# Nanobody design against a Bacillota WYL domain-containing protein

This site asks a binder to reconcile greasy and charged chemistry: on the target, a WYL domain-containing protein from Bacillota, tryptophan and leucine lie among arginines, a lysine and a polar loop. Covering the nonpolar groups risks burying the polar ones without partners. All structures and binding effects described here come from computation, and none is an experimental finding.

Target sequence: MRIISKPIEMIAWFPTKNQPRPLRFRIQQPDESYQVVQVHRVQEVRKERLAGIDSFVFRCESEIDNQLQLYELKYLIRECRWLLYKM

Starting nanobody: DVQLVESGGGLVQAGGSLGLSCAASGTFYKYSVMGWYRQAPGKQREMVATSEWNGLINYADSAKGRFTISRDNAKNTVYLQMNSLKPEDTAVYYCNYEAISSRAGVFDYWGQGTQVTVSS

The two are predicted to dock like this:
């Protein structure tokens, strides 16, 4: 997977316990339209600290354009922002 | 509402095994987390293992390699197989169901707990 680190809009659930759960986001296509990606499976979640910045990284799997795609989402805890991290 | 019924607790010797089950009944939601928590006397309740709708499974460090959580979505039942039990595993084990619905809100239900006692 390649590093992208693109800010994205995310619909997520923040339960009373544990890390947030990403549910769905959208990506912009070359024709400027958007494609909604449902987060089908989460294989792994890790907490990361890089350069003093705490984040959760989610290794995910979804069907995109009839193909299974692996990707990573990152939640920047202090900034309350989501990135499409790797794809 | 969701009701949770735990079973499988008891007394076992160190090194032994126990299987816990938690049957959930009632109204269920797509986005949910079921899991096991435990509380020993005088200690805070702590997560042991969780199983999420999206396939994610989490274990506490103390449970990794010894405990296995599994979930039967058709029966809305979660299981905890506990192997290589230690006296430190002695606690009341609680089943938890936490869920969210855009129409109905957030839900957090607990079972009554089942005692697990591991003798040395």
């Amino acid at each position: 997977m390649r590093i992208i680190s693109k800010p994205i809009e995310m619909i997520a659930w923040f339960p009373t316990k544990n890390q947030p759960r990403p549910l769905r986001f959208r990506i912009q296509q070359p024709d400027e339209s958007y494609q909604v990606v449902q987060v089908h499976r989460v294989q792994e979640v890790r907490k990361e600290r890089l350069a003093g910045i705490d984040s959760f990284v989610f290794r995910c799997e979804s069907e995109i354009d009839n193909q299974l795609q692996l990707y990573e989402l990152k939640y920047l805890i202090r900034e309350c922002r989501w990135l499409l991290y790797k794809m | 509402d969701v009701q949770l019924v735990e079973s499988g607790g008891g007394l076992v010797q160190a090194g032994g095994s126990l299987g816990l089950s938690c049957a959930a009944s009632g109204t269920f939601y797509k986005y949910s987390v079921m899991g096991w928590y435990r509380q020993a006397p005088g200690k805070q309740r702590e997560m042991v293992a969780t199983s999420e709708w999206n396939g994610l499974i989490n274990y506490a460090d103390s449970a990794k390699g010894r405990f296995t959580i599994s979930r039967d979505n058709a029966k809305n039942t979660v299981y905890l197989q506990m192997n290589s039990l230690k006296p430190e595993d002695t606690a009341v084990y609680y089943c938890n169901y936490e869920a969210i619905s855009s129409r109905a809100g957030v839900f957090d239900y607990w079972g009554q707990g089942t005692q697990v006692t591991v003798s040395s």

Numbering runs sequentially along each chain and follows no antibody scheme. Each variant is compared with the parent sequence, the best design up to that point.

## The CDR2 and CDR3 loops

The L56H variant is predicted to bind far less strongly. In the binder's CDR2, Leu56 lies against target Val42, Glu44 and Val45, whereas the histidine variant yields no reliable complex. A polar ring is probably a poor substitute for an aliphatic side chain beside these valines.

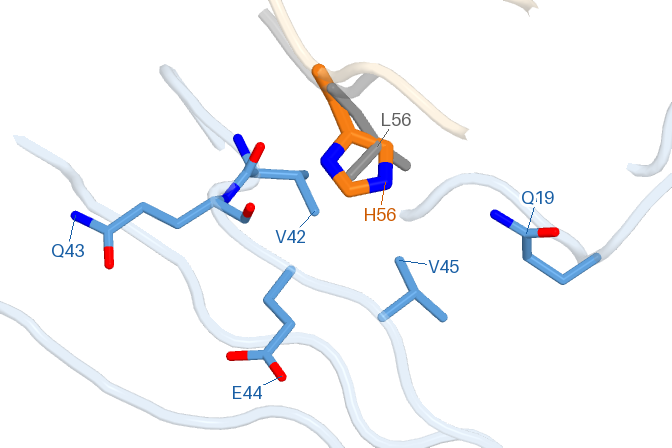
L56H laid onto the parent's pose near target Val42, Glu44 and Val45, with the old side chain gray, the new one orange and target residues blue, as in every close-up. These views use one predicted model apiece and draw its polar contacts as dashes; the text follows the consensus of the predictions, so the two can differ.

Consider A99L, which greatly worsens predicted binding. Binder Ala99, in CDR3, only grazes target Trp13, and with leucine the placement of the nanobody becomes uncertain. So slight a contact explains little, though the larger side chain may disturb the loop.

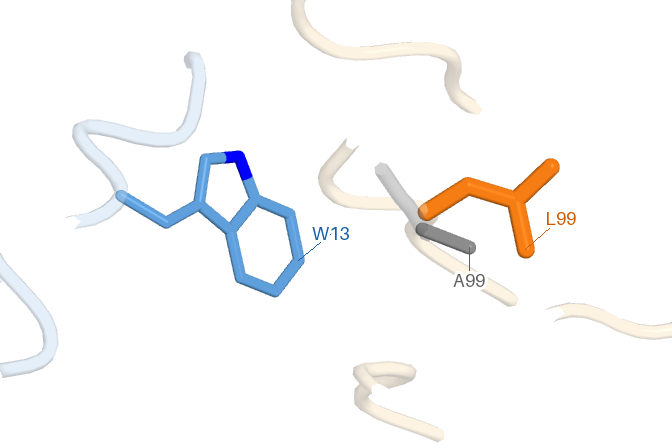
A99L laid onto the parent's pose, beside target Trp13.

N54P appears to impair modelled binding severely. Binder Asn54, in CDR2, rests on target Val42 and shares a main-chain hydrogen bond with it. Proline, which gives no dependable pose, lacks an amide hydrogen and restricts the backbone; either could spoil this pairing.

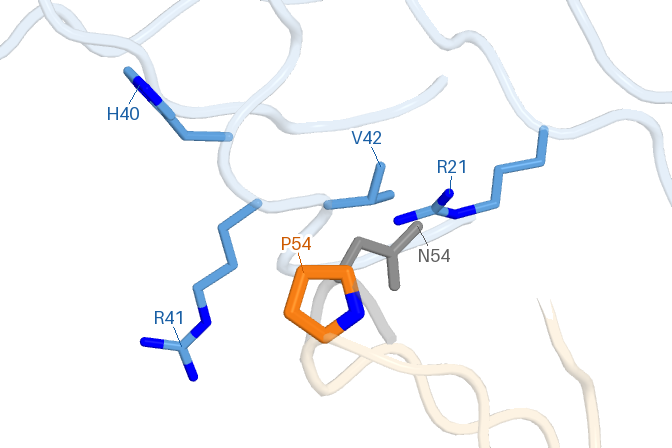
N54P with target Arg21, His40, Arg41 and Val42.

For I100R, predicted binding deteriorates sharply relative to the parent sequence. Ile100 of the binder's CDR3 leans on target Trp13, but the arginine variant finds no convincing fit. A long cation plausibly suits this nonpolar contact poorly, especially on an already basic surface.

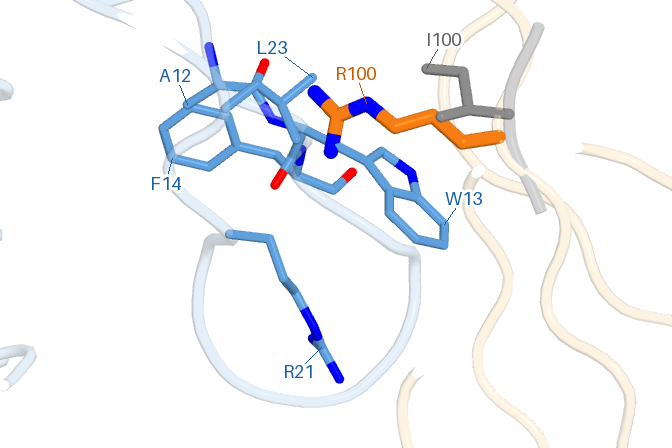
I100R laid onto the parent's pose, near target Trp13, Arg21 and Leu23.

The E98T variant is expected to bind much more weakly. Binder Glu98, in CDR3, lies against target Trp13 and Pro15, hydrogen-bonds to Thr16, including its backbone, and forms a salt bridge with Lys17. No trustworthy complex emerges with threonine, which presumably lacks the reach and charge for this work. The starting design remains the parent sequence.

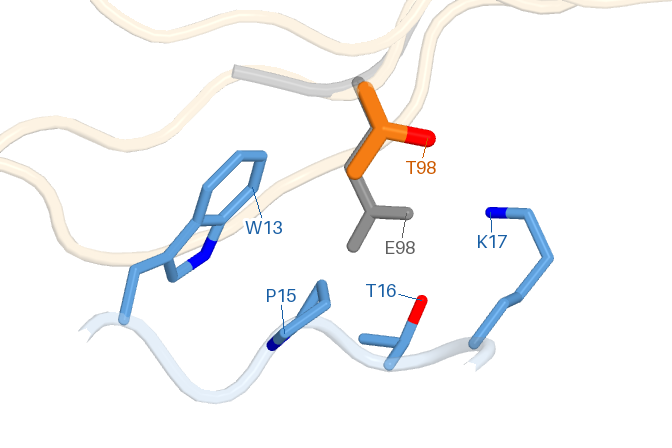
E98T laid onto the parent's pose, with target Trp13, Pro15, Thr16 and Lys17.

## Around target Trp13 and Arg21

Consider V33I, which improves predicted binding. In the binder's CDR1, Val33 contacts target Trp13; isoleucine keeps that contact and reaches Pro15, while binder Tyr31 also settles against Trp13. The extra carbon seems to fill space beside these rings without adding polarity. V33I is carried forward.

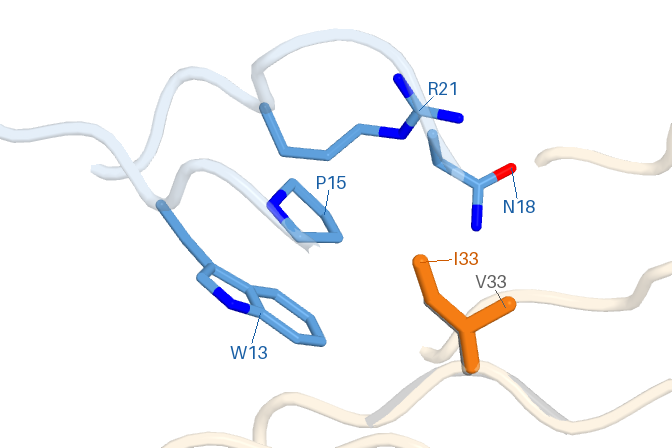
V33I with target Trp13, Pro15, Asn18 and Arg21.

N54D appears to strengthen modelled binding. Where binder Asn54 pairs backbones with target Val42, aspartate forms a salt bridge with target Arg21, lies against Arg41 and hydrogen-bonds to the Val42 backbone. Binder Thr50 gains a hydrogen bond to target Asn18, while binder Glu52 loses its packing against Arg21. A compact anion probably suits the flanking arginines, and the parent sequence becomes V33I/N54D.

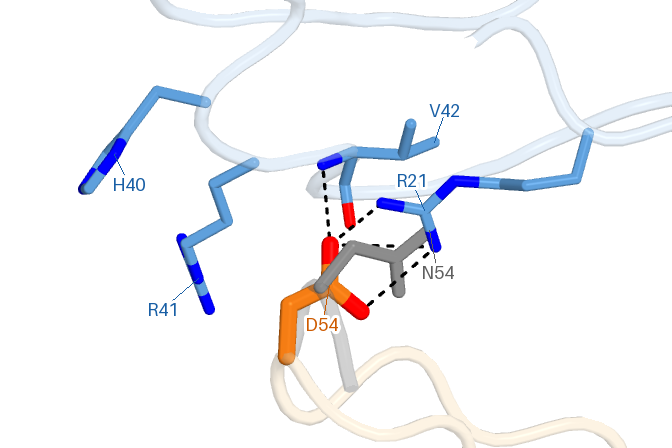
N54D with target Arg21, Arg41 and Val42.

For I100V, predicted binding stays about the same. Valine contacts target Trp13 just as binder Ile100 does, suggesting that a slightly smaller aliphatic group suffices. The parent sequence keeps isoleucine.

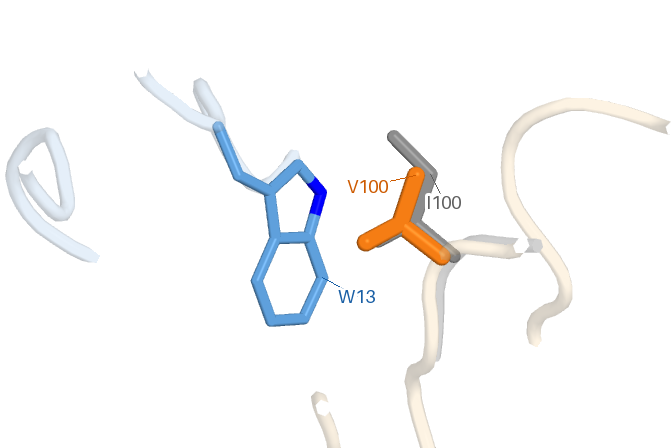
I100V beside target Trp13.

The E52Y/D54G variant is predicted to bind far less strongly. Both CDR2 acids give up their salt bridges to target Arg21. Binder Tyr52 instead lies along target Asn18, Gln19 and Arg21 and hydrogen-bonds to the Gln19 backbone, and binder Asn58 also bonds to Gln19. Gly54 merely brushes the target arginines. The new contacts apparently cannot replace the charge pairing, though the two mutations' effects cannot be separated.

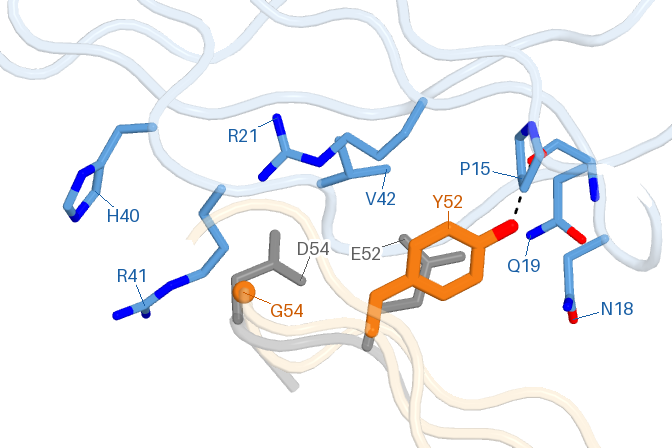
E52Y/D54G with target Asn18, Gln19, Arg21 and Arg41.

## The Lys17 loop and the edge of the target's sheet

Consider N96S, which greatly weakens predicted binding. In the current parent, Asn96 of the binder's CDR3 hardly meets target Lys17, whereas serine hydrogen-bonds to it. Binder Tyr37 and Asp108 gain hydrogen bonds to the target's Lys17 backbone and Thr16, respectively, while binder Ile33 loses a contact it has in the parent with target Asn18. These changes do not explain so large a drop, and show that added hydrogen bonds need not improve a design.

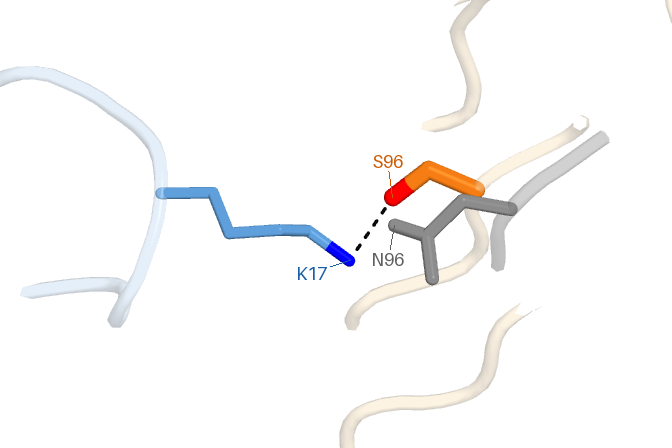
N96S beside target Lys17.

N96Q appears to impair modelled binding severely. Glutamine loses even the faint contact of binder Asn96 with target Lys17. The salt bridge from binder Glu98 to that lysine also goes, as does the contact of binder Ile33 with target Asn18. Since both shorter and longer side chains fare badly, asparagine may have a particular fit here.

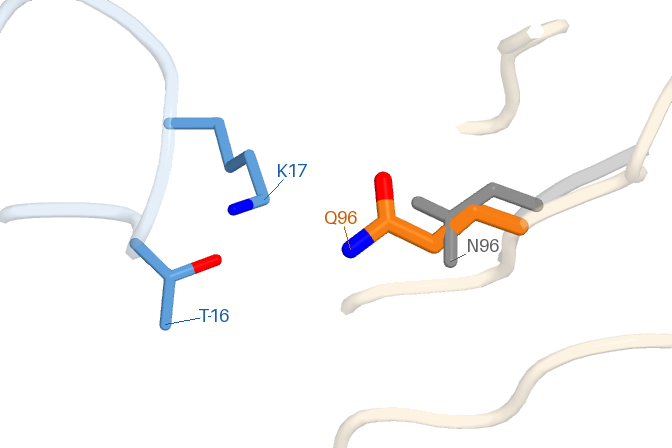
N96Q with target Thr16 and Lys17.

For S32Y/D54E, predicted binding deteriorates. Binder position 32, in CDR1, only skims target Trp13 as either serine or tyrosine. Glu54 keeps the charge of Asp54 but loses the salt bridge to target Arg21 and the bond to Val42, making a backbone hydrogen bond with Arg41 instead. Glutamate may be too long, although the tyrosine could also be responsible.

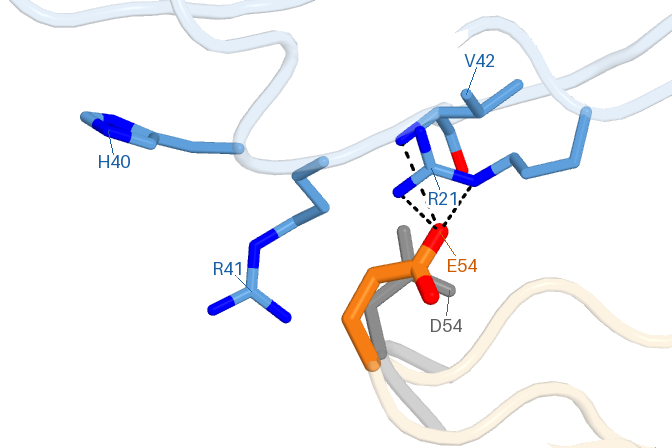
D54E with target Arg21, Arg41 and Val42.

The D108W variant is expected to bind less strongly. Binder Asp108, in CDR3, forms a salt bridge with target Lys17, while tryptophan finds no lasting partner. Binder Glu98 also loses its bridge to the lysine, framework Trp110 its packing against it, and Ile33 its contact with target Asn18. The acid probably helps hold the lysine among its other partners.

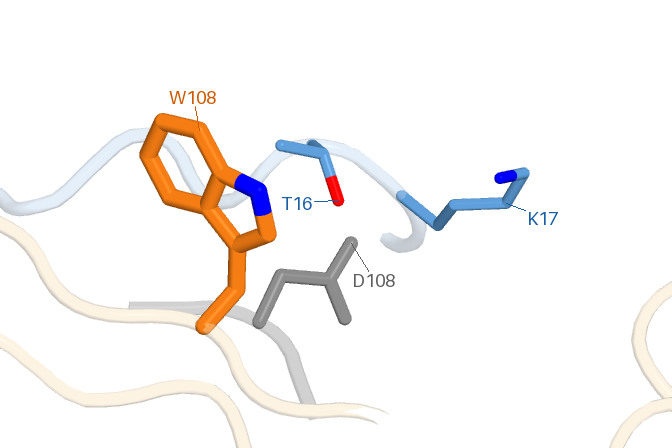
D108W with target Thr16 and Lys17.

## The CDR2 turn and the Trp13 face

Consider D54N/G105E, which worsens predicted binding. Binder position 105, in CDR3, stays clear of the target as glycine or glutamate. Asn54 returns to its backbone pairing with target Val42, giving up the Arg21 salt bridge. Binder Thr50 loses its bond to target Asn18, and binder Glu52 again lies against Arg21. This reverses the N54D changes and could account for the decline, but G105E is never tested alone.

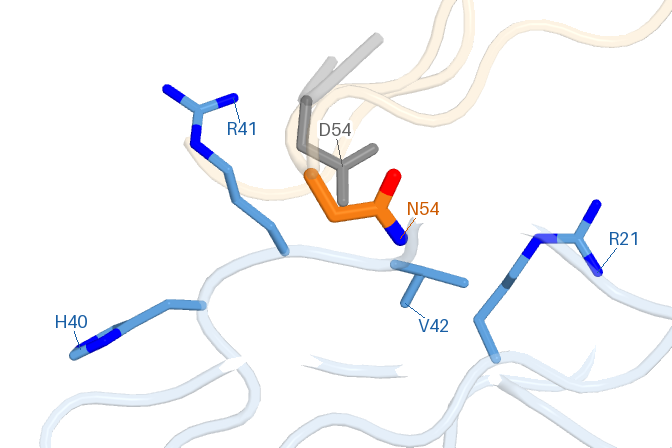
D54N with target Arg21, Arg41 and Val42.

D54S appears to weaken modelled binding greatly. Like asparagine, binder Ser54 pairs backbones with target Val42 and has no salt bridge to Arg21. Binder Glu52 regains its packing on Arg21, but Thr50 loses its bond to target Asn18 and Glu98 its packing on target Thr16. Losing the charge likely matters, though the contacts do not fully explain the size of the effect.

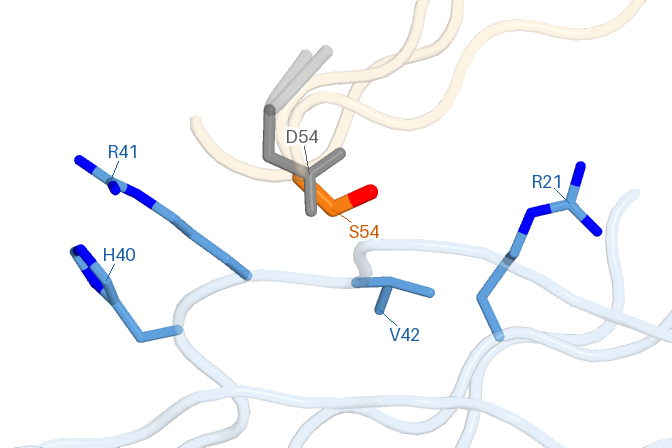
D54S with target Arg21, Arg41 and Val42.

For S32N/I100L, predicted binding improves over the parent sequence. Binder Asn32 grazes target Trp13 as serine does, and binder Leu100 rests on that ring as isoleucine does. The contacts offer no explanation, and neither mutation can be credited alone. Both are carried forward.

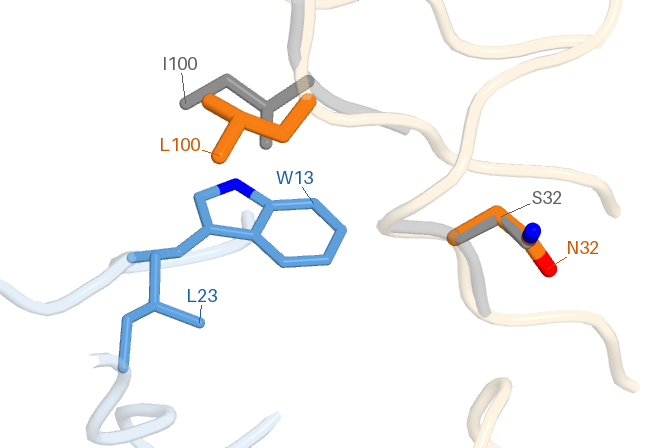
S32N/I100L with target Trp13 and Leu23.

## The assembled complex

The best design overall is S32N/V33I/N54D/I100L. It is predicted to bind far better than the starting nanobody, with moderate confidence in the modelled interface. In this complex, binder Asn96 hydrogen-bonds to target Lys17, as it does at the start.

Final nanobody: DVQLVESGGGLVQAGGSLGLSCAASGTFYKYNIMGWYRQAPGKQREMVATSEWDGLINYADSAKGRFTISRDNAKNTVYLQMNSLKPEDTAVYYCNYEALSSRAGVFDYWGQGTQVTVSS

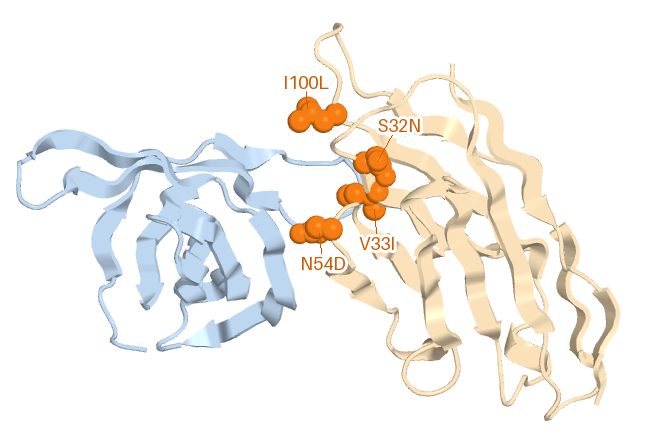
The whole final complex, with the target pale blue, the binder pale orange and side chains that differ from the start as orange spheres.

## What this target wants from a binder

The predictions favor nonpolar cover for target Trp13, Pro15 and Leu23. Binder Tyr31 and Trp53, neither of them varied, supply aromatic rings, and isoleucine outperforms valine at position 33. Position 100 accepts isoleucine, valine or, alongside Asn32, leucine. Binder Leu56 provides a separate aliphatic contact with target Val42 and Val45.

They also favor precisely placed acids. Binder Glu52 and Asp54 pair with target Arg21, and aspartate is the best residue tried at 54. Binder Glu98 and Asp108 pair with target Lys17, supported by Asn96 and the framework residues Tyr37 and Trp110.

The models argue against removing these acids, changing the size of binder Asn96, or introducing proline at 54, histidine at 56, leucine at 99 or arginine at 100. Extra hydrogen bonds should not be trusted to make up for a lost charge pair or a disturbed fit.